Designing an antibody Fv against A-type ATP synthase subunit F

The target is subunit F of the A-type ATP synthase from Methanococcales.

Target sequence: MRIGVVGDPDVVAGFRLAGLTDVYEVNSPEQAAKAIEELNSNSEIGLIITTERIGEKIRDAISSIKKVVVEVPDKNGPIVRENDPVKVLVRNAVGVDIK

Starting antibody Fv: VH: EVQLVESGGGLVQPGGSLRLSCAASGFTFSNRRMNWVRQAPGKGLEWVGEIKYKRYGYTTHYAESVKGRFTISRDDSKNSLYLQMNSLKTEDTAVYYCARLYFYPSSSSSGTFKYKPWGQGTTVTVSS VL: DIVMTQTPLSLSVTPGQPASISCKSSQSFDENDPFNGVNWVLQKPGQSPQRLIYENSYRASGVPDRFSGSGSGTDFTLKISRVEAEDVGVYYCMQTAYGVTFGQGTKLEIK

Co-folded model of the target and the binder:
């Protein structure tokens, strides 16, 4: 059983460095939805990883499949979180450029 | 077809409270981030706040103009979104919309769904 | 924090002629995130708002191809190649990258 990844270029680069090979670099919601469908139809793929931001953009595609999809934070993370200035400061310290 | 129907608006005095409801149908409500947006008479659209879903702990975020006074909640078993408004001010007078702001095409949707991602709105008037 | 500034705020167009609406953000959204885009919303007279464009340039299903969006960084544009009577209303740009912010709106009228 293999793991598939759908992510932006930075996320994908990280997973490739970790040794994953079923990795889809996407640059649009339509590409991301297509990648999810391709991974879902692949019998060798048991788990799909994507980001919270991508998941929000393709929620209908994710809702239509049965395979488990794990959504992880990306570098741009959720911008609207609880009103916690410490969390915002930590995000800035990690080097994620904010608006 | 996706539908969002707001209710609970009315006339209320400054300092009063009001609870708005939004009934959702035609999509999986329980895994969608939901929003309230308002429009004062003759003015533009203003975001009020959001509530995430179970995966993200139902966390909320609010516009500065309403923080501490407004509370967003949801009941996924009833496909319902709520806005509790306390300490109302005259500047809160507006039409309030329930909205799904993060939307991308689905093959299961008709053309009408793509033109109506927002409800009809419910009117709140805060006046002495 | 992010301000979305639309120009013009009002636009009067002869049917069949093009129209263009600009939206500028106070901060750039282009931080190597290809999903950081601007949405365009139309509110026709007496109606609720409806989505036209998402992620800068993708038309919502059922939106006529005379509507197109473009832009990156801080500068975003909605274009209507040939304005029709049904296009009357107020157009808003909306960002969803850092909270949610609307532009002031651009009222489109027919001459």
């Amino acid at each position: 059983m293999r793991i598939g990844v759908v992510g932006d270029p930075d996320v994908v680069a990280g997973f490739r460095l970790a040794g994953l090979t079923d990795v889809y670099e996407v640059n649009s919601p339509e590409q991301a939805a297509k990648a999810i469908e391709e991974l879902n139809s692949n019998s060798e793929i048991g788990l799909i990883i994507t980001t919270e931001r991508i998941g929000e953009k393709i929620r209908d595609a994710i809702s239509s499949i049965k395979k488990v999809v794990v959504e992880v934070p990306d570098k741009n993370g959720p911008i609207v979180r609880e009103n916690d200035p410490v969390k915002v400061l930590v995000r800035n310290a990690v080097g994620v450029d904010i608006k | 077809e996706v539908q969002l129907v707001e209710s609970g608006g009315g006339l209320v005095q400054p300092g009063g409270s009001l609870r708005l409801s939004c009934a959702a149908s035609g999509f999986t409500f329980s895994n969608r981030r939901m929003n309230w947006v308002r429009q004062a008479p003759g003015k533009g659209l203003e975001w009020v706040g959001e509530i995430k879903y179970k995966r993200y702990g139902y966390t909320t975020h609010y516009a500065e103009s309403v923080k501490g006074r407004f509370t967003i909640s949801r009941d996924d078993s009833k496909n319902s979104l709520y806005l509790q408004m306390n300490s109302l001010k005259t500047e809160d007078t507006a039409v309030y919309y329930c909205a799904r702001l993060y939307f991308y095409p689905s093959s299961s949707s008709s053309g009408t769904f793509k033109y109506k991602p927002w409800g009809q709105g419910t009117t709140v008037t805060v006046s002495s | 924090d992010i301000v979305m500034t639309q120009t013009p705020l009002s636009l009067s167009v002869t049917p069949g002629q093009p129209a263009s609406i600009s939206c500028k953000s106070s901060q750039s959204f282009d931080e190597n995130d290809p999903f950081n885009g601007v949405n365009w919303v139309l509110q026709k007279p007496g109606q609720s708002p409806q989505r036209l464009i998402y992620e800068n340039s993708y038309r919502a299903s059922g939106v006529p191809d005379r509507f197109s969006g473009s832009g990156s960084g801080t500068d975003f544009t909605l274009k209507i190649s040939r304005v029709e009577a049904e296009d009357v209303g107020v157009y808003y740009c909306m960002q969803t990258a850092y909270g949610v912010t609307f532009g002031q709106g651009t009222k489109l009228e027919i001459k």

The site is mostly helical, taking in target P29, E30, A32 and much of the stretch from E52 to S63. Target loop residues D8 and V26 to S28 and strand residues V69 and E71 also contribute.

Numbering runs sequentially along each chain, and VH and VL mark the binder's heavy and light chains. All structures and binding effects here come from a computer model, not from measurement. Each trial alters the baseline, meaning the best design so far.

1. Imagine a binder that differs from the starting design only by VL P34R. How would its affinity compare? Predicted affinity is roughly unchanged. The replacement trades a rigid CDR-L1 proline for a flexible, positive side chain, but the model places neither version reliably on the target, so there are no contacts to compare.

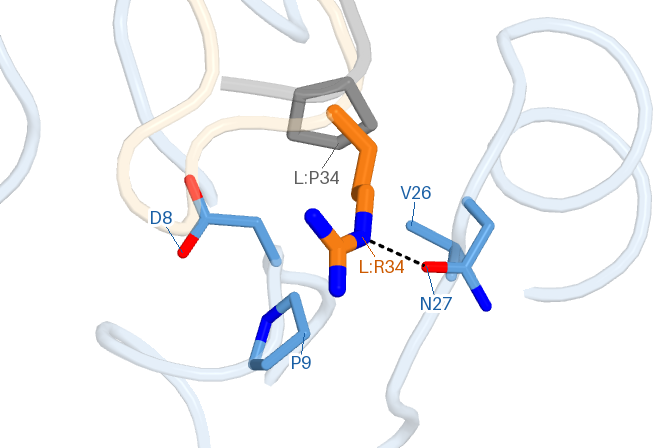
VL P34R is shown with target D8, P9, V26 and N27, the old side chain in gray, the new in orange and the target residues in blue. Throughout, dashed lines are the polar contacts of just the one model drawn; some don't hold up in repeat predictions, and the text doesn't count them.

2. In the model, do VH F103R and VL N36Q tighten or loosen the complex? They do neither. An arginine in place of a CDR-H3 ring, together with a longer amide in CDR-L1, leaves the binding mode uncertain.

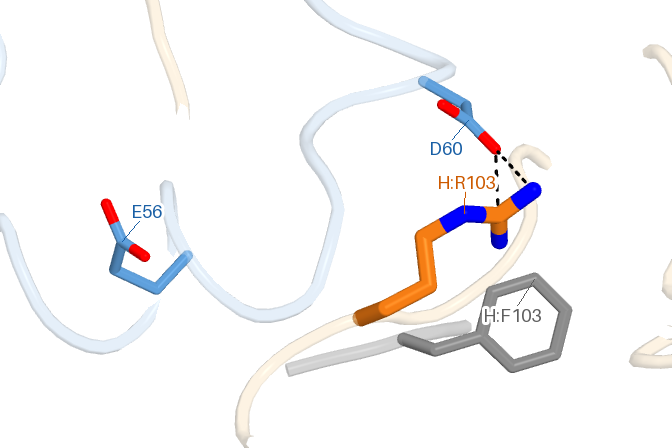
VH F103R is shown with target E56 and D60.

3. True or false: the VL Y98W variant would outperform the baseline in binding. False, the two are predicted to tie. Enlarging this aromatic side chain in CDR-L3 yields no dependable docking arrangement.

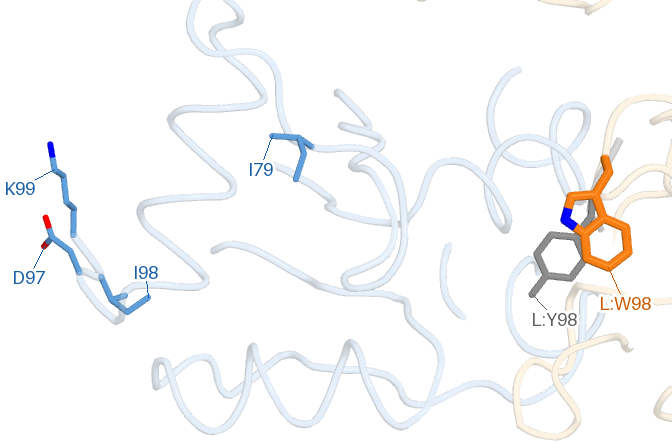
VL Y98W is shown with target I79, D97, I98 and K99.

4. Is VL D33Q with VL P34L predicted to improve on the baseline? No, they are roughly equal. CDR-L1 gives up a negative charge and the proline's backbone constraint, and the Fv's position remains unresolved.

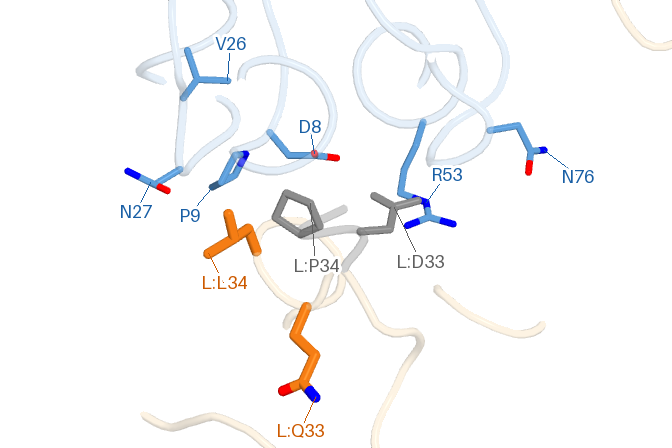
VL D33Q and P34L appear with target D8, V26, N27 and R53.

5. Suppose the binder carries VH Y56R and VL E31K. How would its affinity compare? It is expected to be comparable. Both replacements add positive charge, in CDR-H2 and CDR-L1 respectively, yet no clear interface emerges despite the site's many acidic residues.

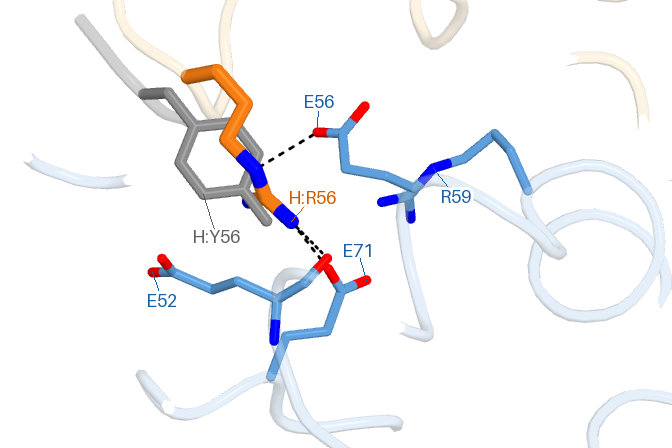
VH Y56R is shown with target E52, E56, R59 and E71.

6. Do VH Y56H and VL E55Q tighten or loosen the modelled complex? It stays about the same. A smaller ring in CDR-H2 and a neutral amide in CDR-L2 still give no trustworthy contacts, and the starting design remains the baseline.

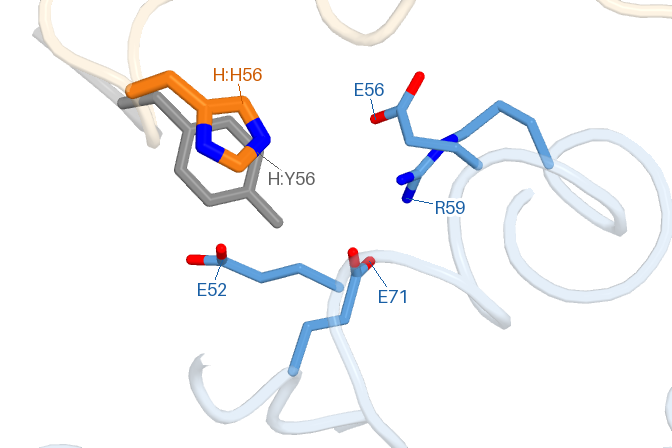
VH Y56H is shown with target E52, E56, R59 and E71.

7. True or false: VH N31D with VH F103T would outperform the baseline. True, predicted binding improves, and this becomes the baseline. The Fv now has a well-defined position. In CDR-H1, VH D31 rests against target R59, makes a backbone hydrogen bond to it, and hydrogen-bonds to target S63. In CDR-H3, VH T103 lies against target D60. An acid near arginine and a small polar group near aspartate are both plausible fits, but neither replacement is tested alone.

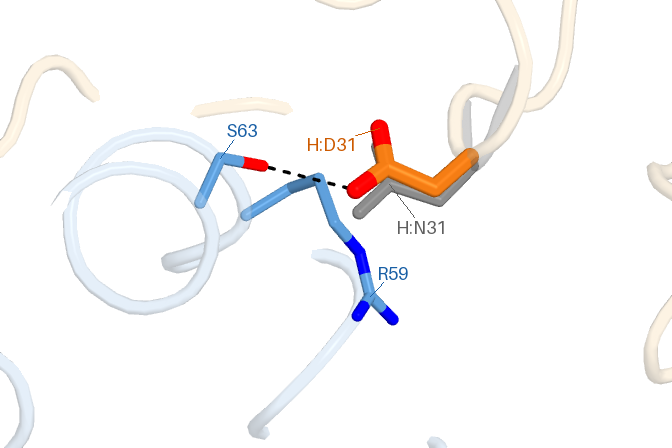
VH N31D appears with target R59 and S63, with the old binder overlaid on the new pose.

8. Is the combination of VH D31Y, VH S106M and VL F35L predicted to be an improvement? No, it is a step backward, and the docking becomes uncertain. In the baseline, VH D31 engages target R59 and S63, VH S106 in CDR-H3 touches target A61, and VL F35 in CDR-L1 nestles among target V26, S28, P29, R53 and I54. Leucine may fill that patch less well than a broad ring, though any of the three replacements could be responsible.

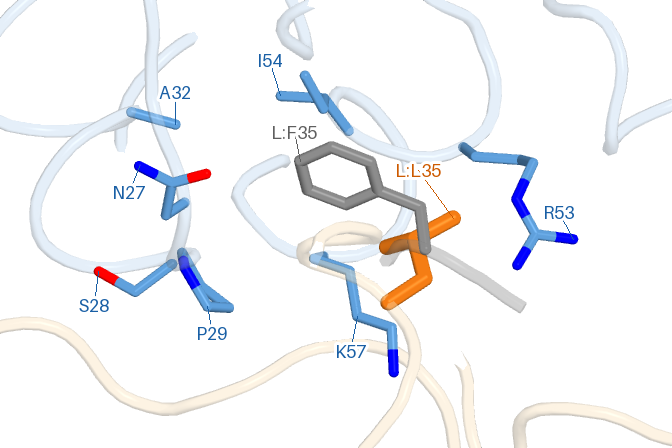
VL F35L is shown with target S28, P29, A32, R53 and I54.

9. Picture the baseline with VH T103Y, VL F35M and VL A97W. How would its affinity compare? Predicted affinity is lower, with no reliable placement. VH 103 regains a ring where threonine meets target D60, VL 35 loses its ring, and CDR-L3 gains bulk at VL 97, which has no consistent contact in the baseline. Crowding or lost packing could explain this, but the effects cannot be separated.

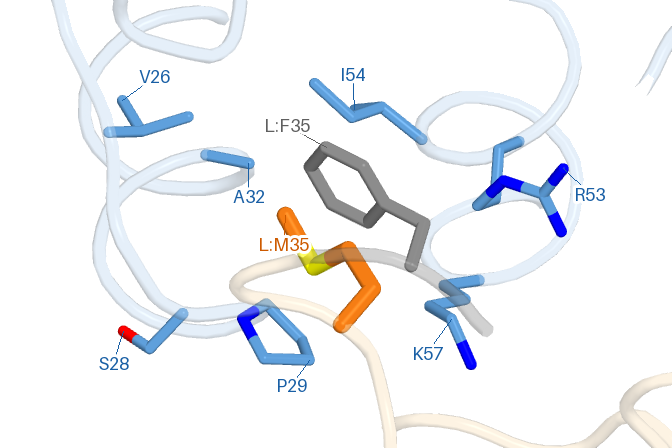
VL F35M is shown with target V26, P29, R53, I54 and K57.

10. In the model, do VH R55S, T103I and Y104V tighten or loosen the complex? They loosen it, and its geometry is no longer clear. In the baseline, VH R55 in CDR-H2 touches target E71 and VH T103 touches target D60. VH Y104 leans on target P29 and K57, sharing a backbone-to-backbone hydrogen bond with the latter. Shortening two side chains and removing threonine's hydroxyl may disturb several supports at once.

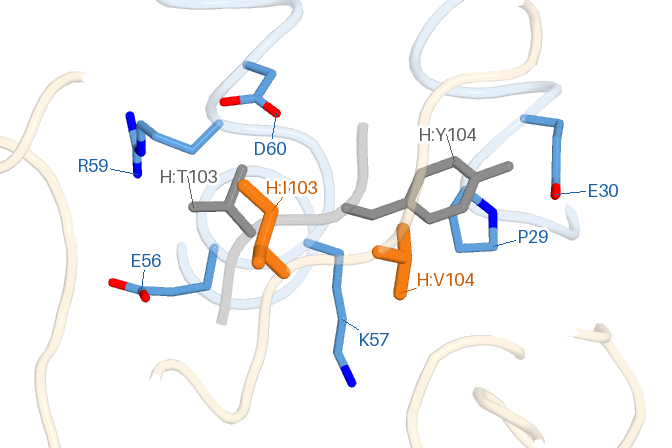
VH T103I and Y104V appear with target P29, E56, K57 and D60.

11. True or false: VH R32H would outperform the baseline in binding. True, according to the prediction, and it is carried forward. The CDR-H1 arginine forms a salt bridge with target D60 and a hydrogen bond to target S63, but sits close to the positive target R59. Histidine still contacts target R59 and hydrogen-bonds to target D60. Being mostly neutral, it probably relieves repulsion. Elsewhere, VH R55 gains a salt bridge to target E52 and VL F35 reaches target A32, while VH D31 loses its packing against target R59.

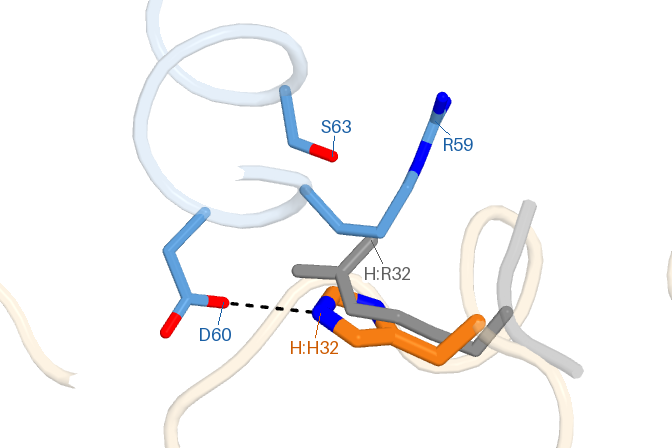
VH R32H is shown with target R59, D60 and S63.

12. Are VL N36E, Y58N and T96D together predicted to be an improvement? No, the result is roughly equal, and the baseline stands. VL 36 goes from no lasting contact to salt bridges with target R53 and K75, and VL 96 in CDR-L3 turns a hydrogen bond with target K57 into a salt bridge. However, VL N58 in CDR-L2 only grazes target S28, where tyrosine packs, and VL F35 loses target A32. These losses, or the cost of stripping water from charges, may offset the new pairs.

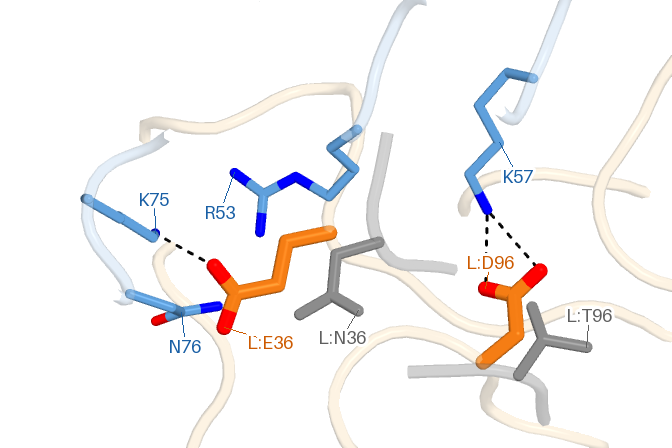
VL N36E and T96D appear with target R53, K57, K75 and N76.

13. Imagine that VL N36E is the only change. How would affinity compare? Computed affinity is about the same, so the replacement is not kept here. Glutamate forms a salt bridge with target R53 where asparagine has no regular partner. VH D31 regains its packing against target R59 and VH Y56 hydrogen-bonds to target E71, but VL F35 again loses target A32. An added salt bridge need not bring a net gain.

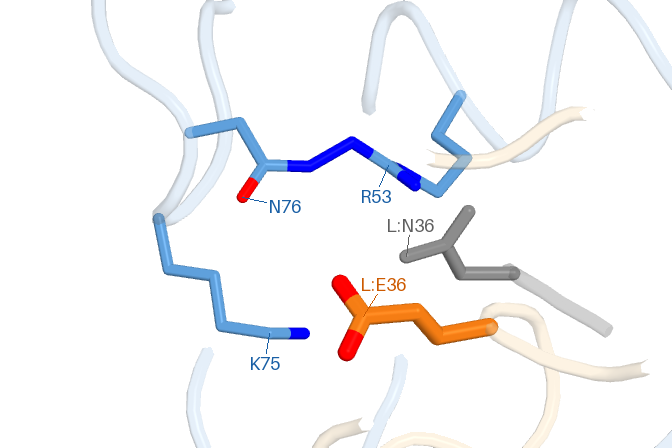
VL N36E is shown with target R53, K75 and N76.

14. Do VH H32D and VH S107E tighten or loosen the modelled complex? Neither, and the baseline is retained. VH D32 stays against target R59 but lacks histidine's hydrogen bond to target D60, and VH 107 in CDR-H3 loses its faint contact with target E30. VH Y53's packing against target E56 and VH R55's bridge to target E52 also go. The tie fits the idea that avoiding positive charge at VH 32 matters more than bonding to target D60.

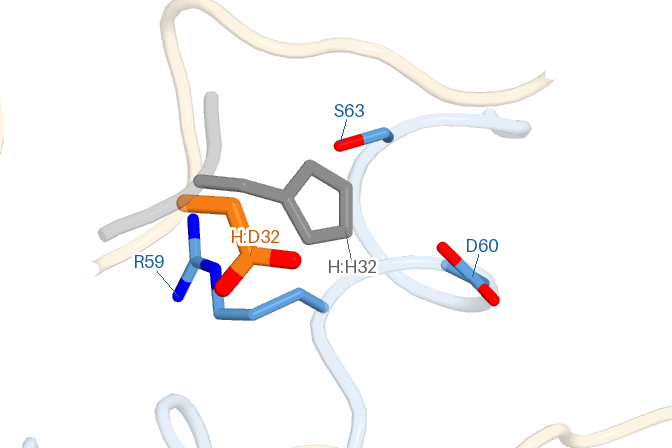
VH H32D is shown with target R59, D60 and S63.

15. True or false: VH F27H would outperform the baseline. False, it is predicted to underperform. This CDR-H1 phenylalanine only brushes target D60, and histidine makes no stable contact. Meanwhile, VH D31 and Y102 gain packing against target R59 and E56, respectively. The contacts do not explain the decline; perhaps phenylalanine supports the loop from within.

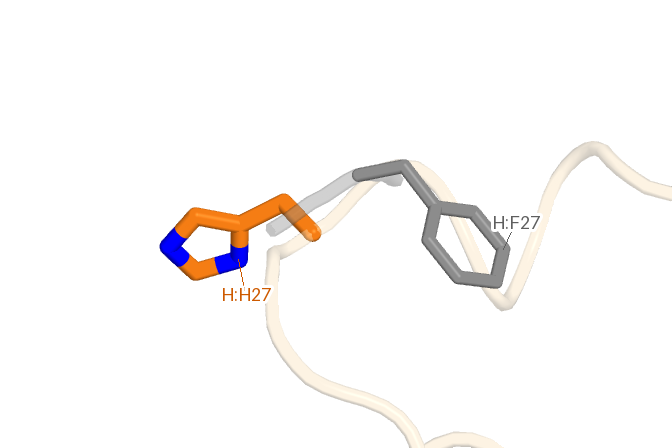
VH F27H appears with the old binder overlaid on the new pose and no target residue near enough to draw.

16. Is VH Y53S with VL N36E and VL Y58N predicted to be an improvement? Yes, and all three are kept. In CDR-H2, VH Y53 hydrogen-bonds to target E56 and presses against target E56 and R59, whereas serine makes no sustained contact. VH R33 now packs against target E56, and VH D31 against target R59. VL E36 pairs with target R53, while VL N58 hardly reaches target S28. The gain comes even though VH R55 nears the positive target R59 and loses its bonds to target E52 and the backbone of target E71. Since the VL replacements bring no gain in trials 12 and 13, the smaller serine may help by letting CDR-H1 settle, but it is never tested alone.

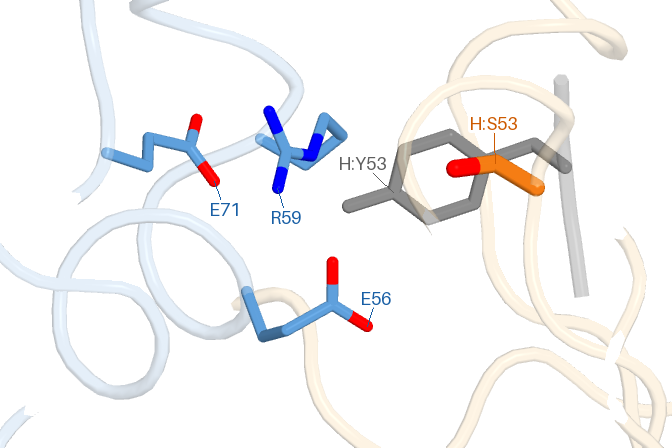
VH Y53S is shown with target E56, R59 and E71.

The best design is that of trial 16, carrying VH N31D, R32H, Y53S and F103T with VL N36E and Y58N. It is predicted to bind far better than the start, through a confidently modelled interface.

Final sequences: VH: EVQLVESGGGLVQPGGSLRLSCAASGFTFSDHRMNWVRQAPGKGLEWVGEIKSKRYGYTTHYAESVKGRFTISRDDSKNSLYLQMNSLKTEDTAVYYCARLYTYPSSSSSGTFKYKPWGQGTTVTVSS VL: DIVMTQTPLSLSVTPGQPASISCKSSQSFDENDPFEGVNWVLQKPGQSPQRLIYENSNRASGVPDRFSGSGSGTDFTLKISRVEAEDVGVYYCMQTAYGVTFGQGTKLEIK

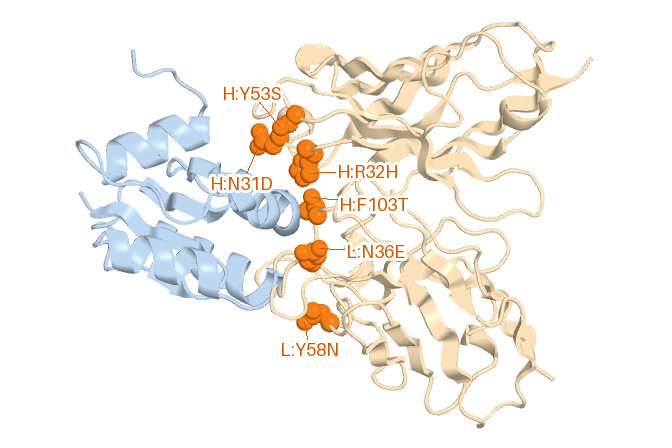
The whole final complex shows the target in pale blue and the binder in pale orange, with side chains that differ from the start as orange spheres.

Against this target, the predictions favor a CDR-H1 that complements the charged helix: VH D31 at target R59 and S63, VH R33 at target E56, and histidine at VH 32, where aspartate also appears tolerated. They favor designs with small polar side chains at VH 53 and 103, although both arrive with other replacements.

Aromatic rings supply much of the modelled packing, with VL F35 spanning the patch around target P29, R53 and I54, and VH Y104 covering target P29 and K57. Around them, VH R55 and R100 pair with target E71 and D60, VL D33 and E36 with target R53, and VL E55 with target K57.

The predictions argue against arginine at VH 32 and histidine at VH 27. Less directly, they discourage removing the rings at VL 35 and VH 104 or adding bulk at VH 31 and 103. Extra salt bridges are no guarantee of tighter predicted binding on a surface where opposite charges sit side by side.